# Side-chain substitutions at a minibinder interface with SecB

The target was the protein-export protein SecB.

Target sequence: MADQDNPVFQIQRVYLKDLSLEQPNSPAILLEQEQPNLDIQLGVEATPVGEGFFEVAVTATVQTKIKDKTMFLVEAKQAAIFEIRNVPEDQMGQIMGVVCPQIVYPYLRGNVADVINRAGFPPVHLGEINFQGMYEQQQAQAAGAAAPVTTQ

Starting minibinder sequence: RNKIVPLKIYFDDGEEIEANLYINEFEEEYDGDGGLEINFDFYRPKNGRMYALIIILDSDEEIEISEELIKEVIEIIEEWLKKAGLNVKIERI

Backbone model:
């Protein structure tokens, strides 16, 4: 009976939800001598999927371009289902916005590097992401602390 | 250097959500002359979902935080949300 107050945090399943690779301008673009530019986008989505269960997904879009033409485009979406129960409401934001993405992200980094390497390019290793810092900025925003312009 | 751009999101169903766009420079001694990390996040109570976007622009030239860049980032956010099934309009506050 006392165990109904115990917090629960369990990873139920980790899975690669989407993966794509495109090289729309090969082979011609591979003959170009210019250095490609690299653009990385990372999206995080956290979705309730049942009482006490949440899907957290991190999507990476990695694109390199030469002269506005895509050399490669990789998109990968890594997800996990988490069971989260009996956690104080004031901690749920940090769990969903920091802890869960931090657990999912290394799997995504591995998958992205592998696909780029299989595409015939040196792997791109996604850098570390400061999910805690992002969460703290969001909390400061909710408290009204981040006024961008103040005229005196 | 670092910039905070307040935005307002208008949803098809009349919901409005305010959220900040954070644009932060990262400097490394070297090599790339620097880059930008751009963050945008919000929670939508109507669907119970959290949304967060991180954009990393890494170039061998310095990237200026200009009004044109901010406009392009807003377009990226709108497209990202459209892929997530949301038709929105985003305006600066």
């Amino acid at each position: 009976m006392a165990d109904q107050d115990n917090p629960v945090f369990q990873i139920q399943r980790v899975y690669l939800k989407d993966l794509s690779l495109e090289q729309p301008n090969s082979p011609a673009i591979l003959l170009e001598q210019e250095q490609p530019n690299l653009d990385i986008q990372l999206g995080v989505e956290a979705t309730p999927v049942g009482e006490g269960f949440f899907e957290v997904a991190v999507t990476a879009t990695v694109q390199t371009k030469i002269k506005d033409k895509t050399m490669f485009l990789v998109e990968a979406k890594q997800a996990a289902i988490f069971e989260i129960r009996n956690v104080p409401e004031d901690q749920m934001g940090q769990i969903m916005g920091v802890v869960c993405p931090q657990i999912v992200y290394p799997y995504l980094r591995g998958n992205v590097a592998d696909v780029i390497n299989r595409a015939g390019f040196p792997p791109v290793h996604l850098g570390e992401i400061n999910f805690q810092g992002m969460y703290e900025q969001q909390q400061a925003q909710a408290a009204g602390a981040a006024a961008p312009v103040t005229t005196q | 250097r670092n910039k905070i751009v307040p935005l307002k999101i208008y949803f098809d169903d009349g919901e409005e959500i305010e959220a900040n766009l954070y644009i932060n420079e990262f400097e490394e001694e070297y090599d790339g002359d620097g880059g930008l990390e751009i963050n945008f996040d919000f929670y939508r109570p109507k669907n119970g979902r959290m949304y967060a976007l991180i954009i990393i622009l890494d170039s061998d030239e310095e990237i200026e935080i200009s009004e044109e860049l901010i406009k392009e980032v807003i377009e990226i956010i709108e497209e990202w949300l459209k892929k997530a099934g949301l038709n929105v309009k985003i305006e600066r506050i």

All structures and binding changes described here were computed predictions, not measurements.

## Contacts with the Met134–Gln141 segment and the target strand

Introducing D41G into strand 3 of the starting binder improved its predicted grip on SecB. Binder Asp41 had only grazed target Met134 and Gln138, whereas Gly41 formed a backbone hydrogen bond to target Gln141. Removing a charged side chain that made little contact may have let the backbone approach the end of this target helix. This design became the reference, the best so far and the basis for further substitutions.

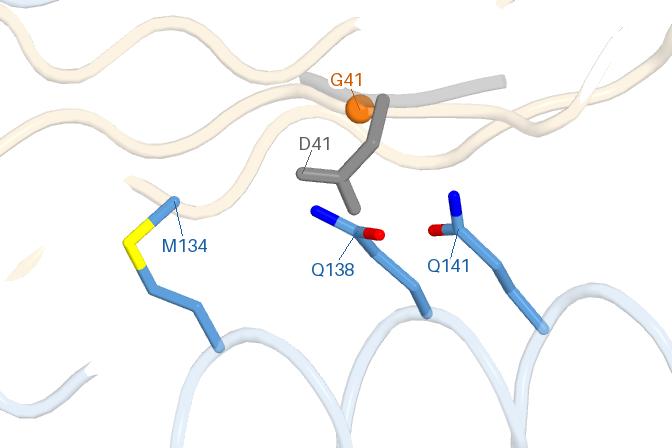
D41G is shown with the old side chain in gray, the new residue in orange, and target Met134, Gln138 and Gln141 in blue. Dashes in these pictures mark polar contacts in a single prediction; the description keeps to bonds found in a majority of the models.

For Y22S, in binder strand 2, the predicted consequence for complex formation was a large loss. Tyr22 had rested against target Gln137, and the serine design could not be placed reliably on SecB. Serine keeps a hydroxyl but lacks the ring, suggesting that the reach and broad surface of tyrosine mattered.

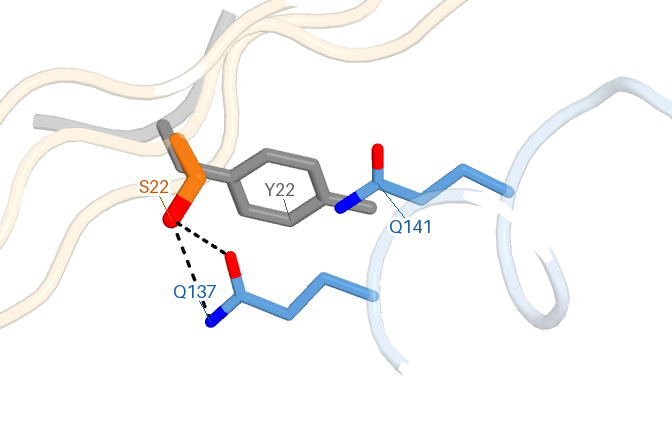
Y22S is shown with target Gln137 and Gln141.

Between the reference and a design carrying I55W in strand 4, the better predicted binder was the reference. Ile55 had packed against target Gln41, while tryptophan gave no dependable binding arrangement. Its bulky ring may have been hard to accommodate beside the target strand.

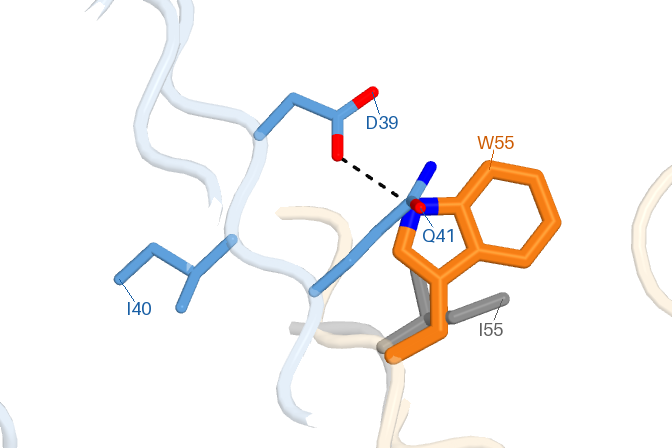
I55W is shown with target Asp39, Ile40 and Gln41.

Grafting Y22R onto the reference loosened its predicted hold on the target. With the tyrosine that had lain against target Gln137 replaced, the geometry of the complex was again uncertain. The loss was smaller than with serine, possibly because the long arginine side chain replaced some of the ring's surface.

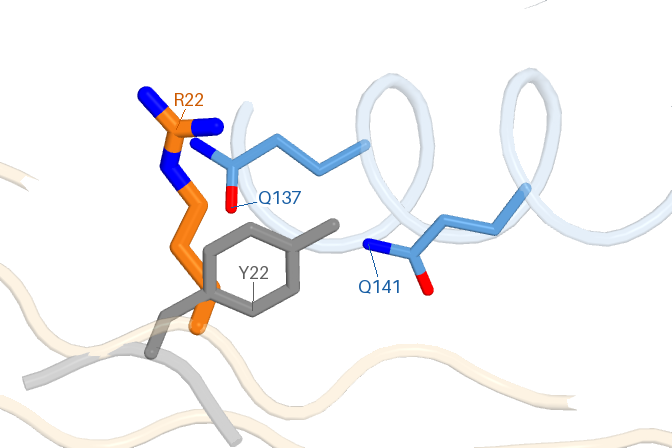
Y22R is shown with target Gln137 and Gln141.

The computed effect of G41N on complex formation was a loss. Asn41 hydrogen-bonded to target Gln137 and lay against Gln138, replacing the bond from Gly41 to target Gln141. Elsewhere, the backbone hydrogen bond between binder Met50 and target Ala46 disappeared. Both aspartate and asparagine thus fared worse than glycine, suggesting that a side chain of this size disturbed the seating of the binder even when it made contacts of its own.

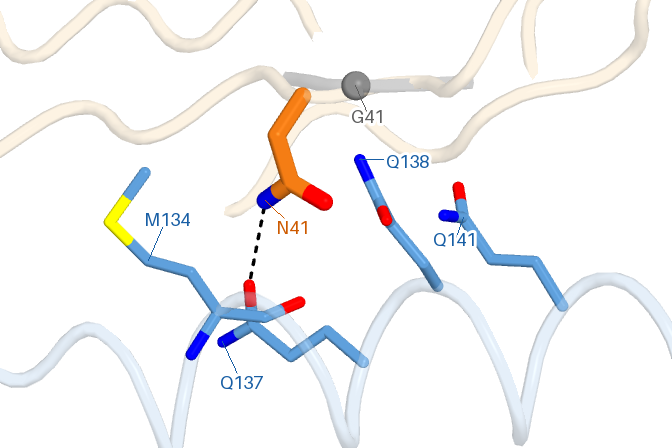
G41N is shown with target Met134, Gln137, Gln138 and Gln141.

## Binder strand 4 and its surroundings

Of the reference and the L53K design, the reference was predicted to bind far better. Leu53, in strand 4, had made only light contact with target Gln41, Leu42 and Gly43, yet lysine left the binder without a well-defined position. Those sparse contacts did not explain the size of the loss. One possibility is that a charge was poorly tolerated so close to the paired strands.

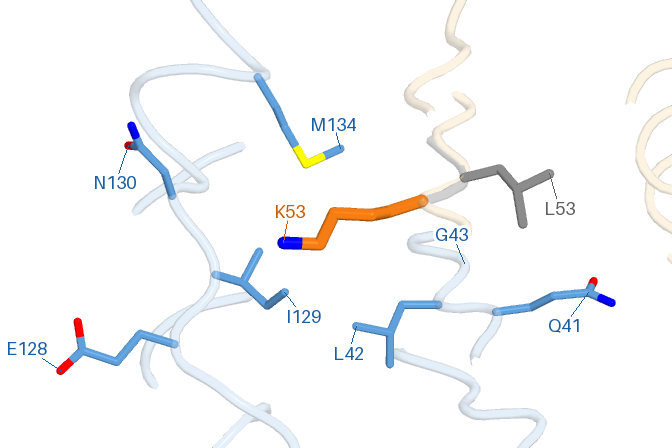
L53K is shown laid onto the earlier design's pose, with target residues including Gln41, Leu42, Gly43 and Met134.

Adding M50F to strand 4 greatly strengthened the modelled grip on SecB. Phe50 kept the backbone hydrogen bond to target Ala46 and the contact with Gly97 that methionine had made, and it also packed against target Val44 and Met96. Binder Tyr43 gained contacts with target Met92 and Gly93, and binder Asn20 gained a backbone hydrogen bond to target Gln138. The rigid ring probably filled the hydrophobic space between the target's strand and helix better than flexible methionine. This design, D41G+M50F, became the reference.

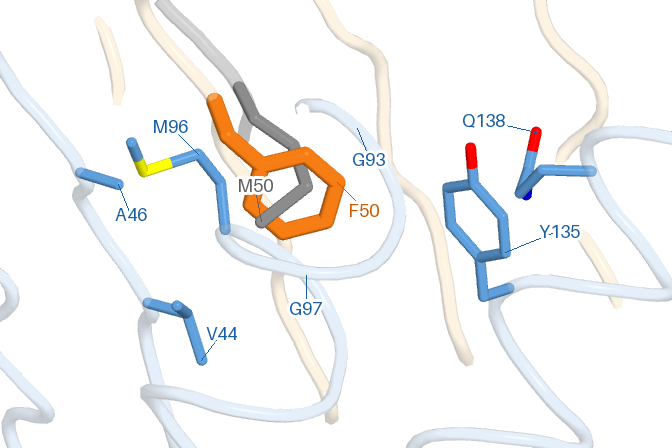
M50F is shown with target Val44, Ala46, Gly93, Met96, Gly97, Tyr135 and Gln138.

D60S, in a binder loop, made no appreciable difference to predicted complex formation. Aspartate and serine each only brushed target Asn37, so the charge appeared to contribute little. The substitution was not carried forward.

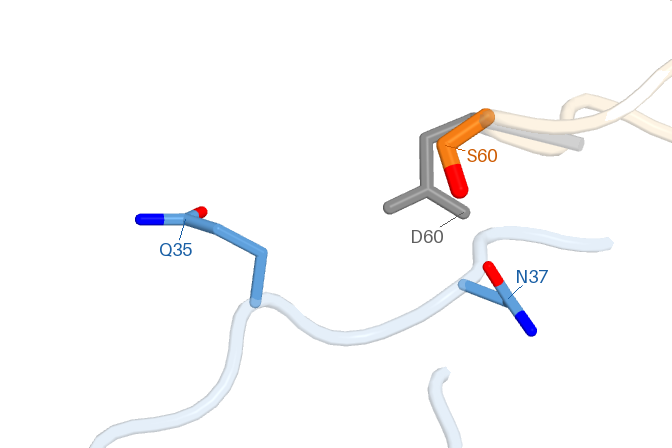
D60S is shown with target Gln35 and Asn37.

Between the reference and the Y51F design, neither was clearly the better predicted binder. Both rings lay against target Glu45 from strand 4, suggesting that the tyrosine hydroxyl was dispensable. Binder Arg49 gained a hydrogen bond to target Thr47 and binder Phe50 reached target Tyr135, but these additions brought no clear benefit. Tyr51 was retained.

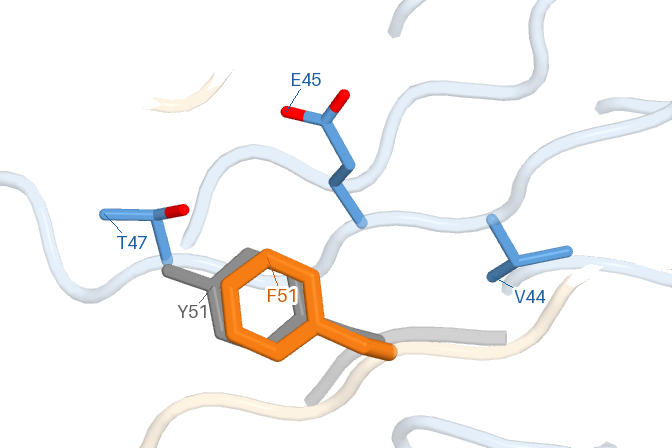
Y51F is shown with target Val44, Glu45 and Thr47.

Placing I55L in the reference left its predicted grip essentially unchanged. In this reference Ile55 only skimmed target Ile40 and Gln41, and leucine packed more fully against Gln41. However, binder Asn20 lost its backbone hydrogen bond to target Gln138, and binder Ile54 lost its packing with target Leu42. These changes may have cancelled out, and Ile55 was kept.

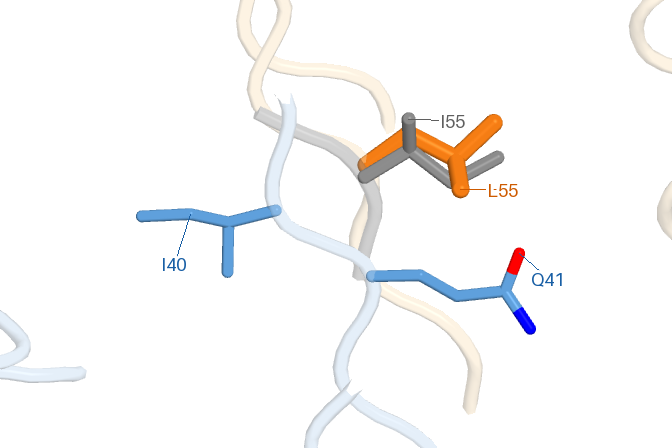
I55L is shown with target Ile40 and Gln41.

For I55N, the computed result was a large loss in complex formation. Asn55 made a backbone hydrogen bond with target Ile40, which isoleucine had scarcely contacted. Meanwhile, binder Asn20 lost its bond to target Gln138, and binder Tyr43 and Arg49 lost their packing with target Met92 and Thr47, respectively. Asparagine is polar and favors strands less than isoleucine does. Together with the leucine and tryptophan designs, this suggested that position 55 suited a medium-sized aliphatic side chain.

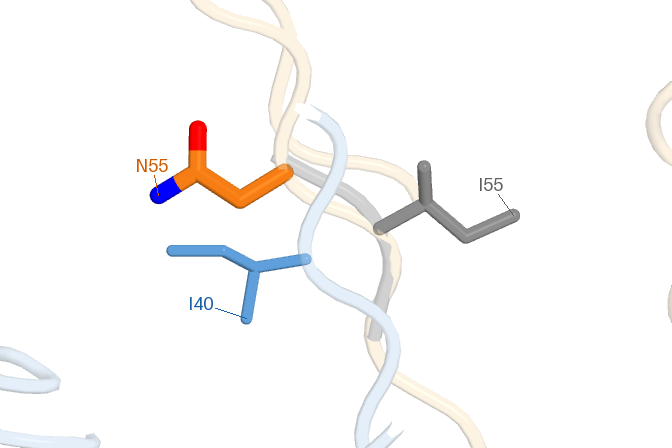
I55N is shown with target Ile40, with the old binder laid onto the new pose.

Compared with a design carrying A52F in strand 4, the reference was by far the better predicted binder. Phe52 preserved alanine's backbone hydrogen bond and packing with target Val44 and also reached target Met134. However, binder Tyr43 no longer packed against target Met92 and Gly93, nor binder Arg49 against target Pro48. The ring may have acted as a wedge, adding a local contact at the expense of the wider fit.

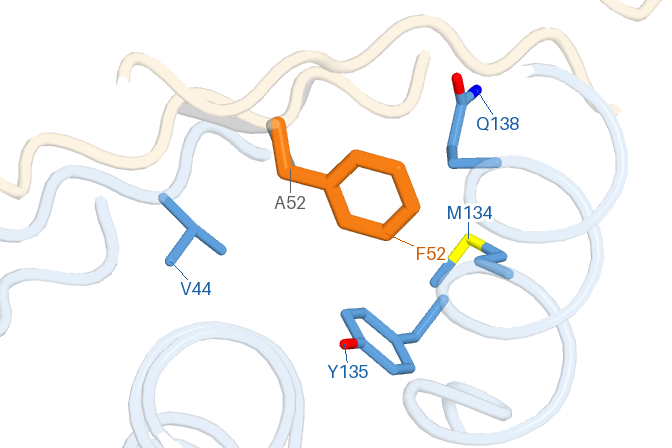
A52F is shown with target Val44, Met134, Tyr135 and Gln138.

## Binder strand 1 and the start of strand 4

Grafting I4V onto the reference left its modelled hold on SecB about the same. Neither residue at this strand 1 position made a persistent contact with the target, consistent with little effect from removing one methylene group. The substitution was not kept.

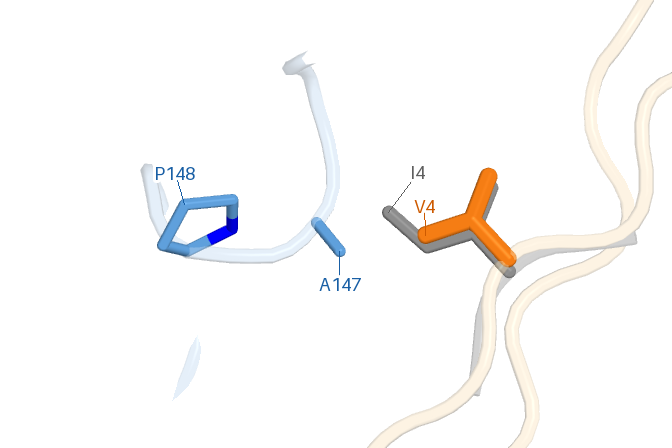
I4V is shown with target Ala147 and Pro148.

The predicted consequence of R49W, in strand 4, was a large loss in binding. Arg49 had lain along target Thr47 and Pro48, whereas Trp49 met target Pro123 and His125 in a shifted pose. Binder Asn20 also lost its hydrogen bonds to target Gln138 and Gln141, along with its packing on the latter. The large ring may have fitted the original site poorly or favored a competing patch.

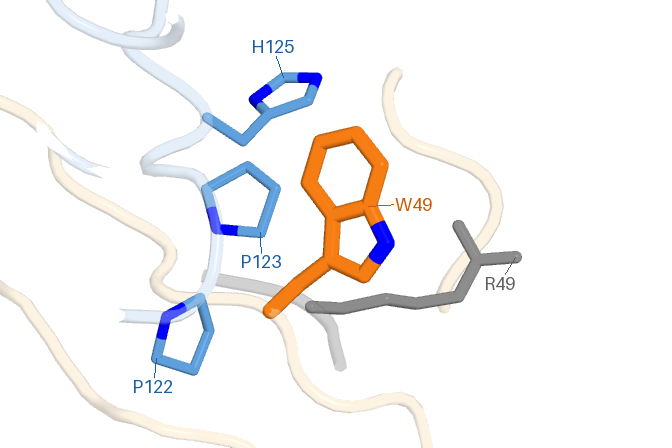
R49W is shown with target Pro122, Pro123 and His125, with the old binder laid onto the new pose.

Of the reference and the G48R design, the better predicted binder was the G48R design. Gly48, in strand 4, had made only marginal contact with target Ala46, Thr47, Pro48 and Phe54. Arg48 packed against target Phe54 and formed a salt bridge with Glu89, a site that plausibly suited its aliphatic stem and positive tip. Binder Asn20 exchanged its earlier contacts with target Gln138 and Gln141 for hydrogen bonds to the backbones of Gln138 and Gln139. Binder Asn39 also gained a bond to the backbone of target Met134. The substitution was retained.

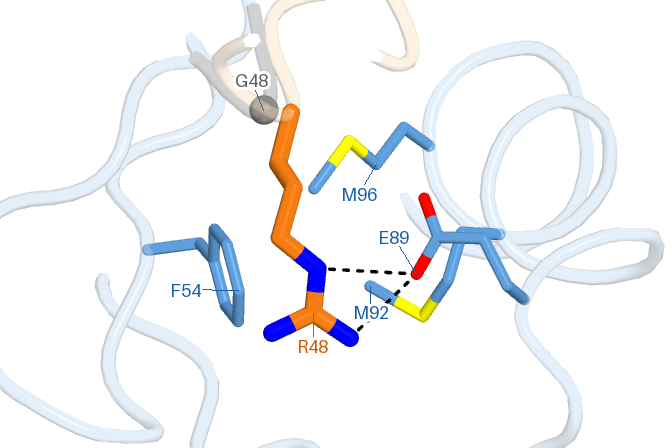
G48R is shown with target Phe54, Glu89, Met92 and Met96.

## The interface as a whole

The best design overall was D41G+G48R+M50F. It was predicted to bind far better than the starting binder, and its interface was modelled with confidence.

Final sequence: RNKIVPLKIYFDDGEEIEANLYINEFEEEYDGDGGLEINFGFYRPKNRRFYALIIILDSDEEIEISEELIKEVIEIIEEWLKKAGLNVKIERI

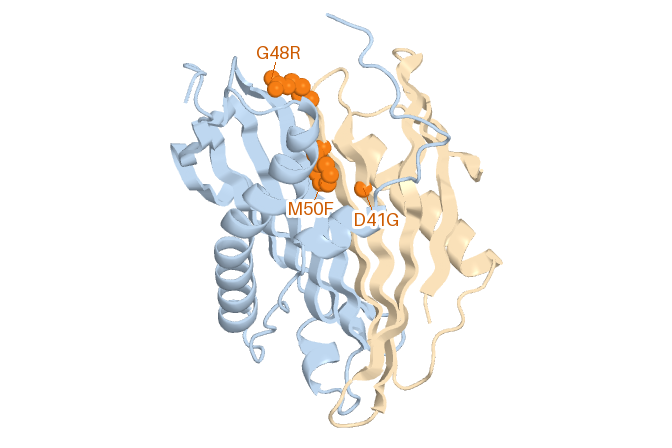
The final complex is shown with the target in pale blue, the binder in pale orange, and the side chains that differ from the start as orange spheres.

The predictions favored a binder whose strand 4 paired with the target strand, with backbone hydrogen bonds from binder Phe50, Ala52, Ile54 and Ile56 to target Ala46, Val44, Leu42 and Ile40, respectively. Along this binder strand they favored phenylalanine at 50 to meet target Val44, Met96 and Gly97, a small residue at 52, leucine over lysine at 53, and isoleucine or leucine at 55. Either tyrosine or phenylalanine served at 51. Arginine was preferred at 48, beside target Phe54 and Glu89, and at 49, along target Thr47 and Pro48.

Near target Gln137–Gln141, the predictions favored tyrosine at binder position 22 and glycine at 41. Binder Asn20 and Asn39 supplied hydrogen bonds in that region, and binder Tyr43 covered target Met92, Gly93 and Met96, although these binder positions were not varied. The substitutions at binder positions 4 and 60 mattered little.

The predictions argued against bulky rings at binder positions 49, 52 and 55, lysine at 53, asparagine at 55, aspartate or asparagine at 41, and serine or arginine at 22. Added bulk was favored where it reached nearby target surface while preserving the overall fit, and a new contact alone did not ensure better predicted binding.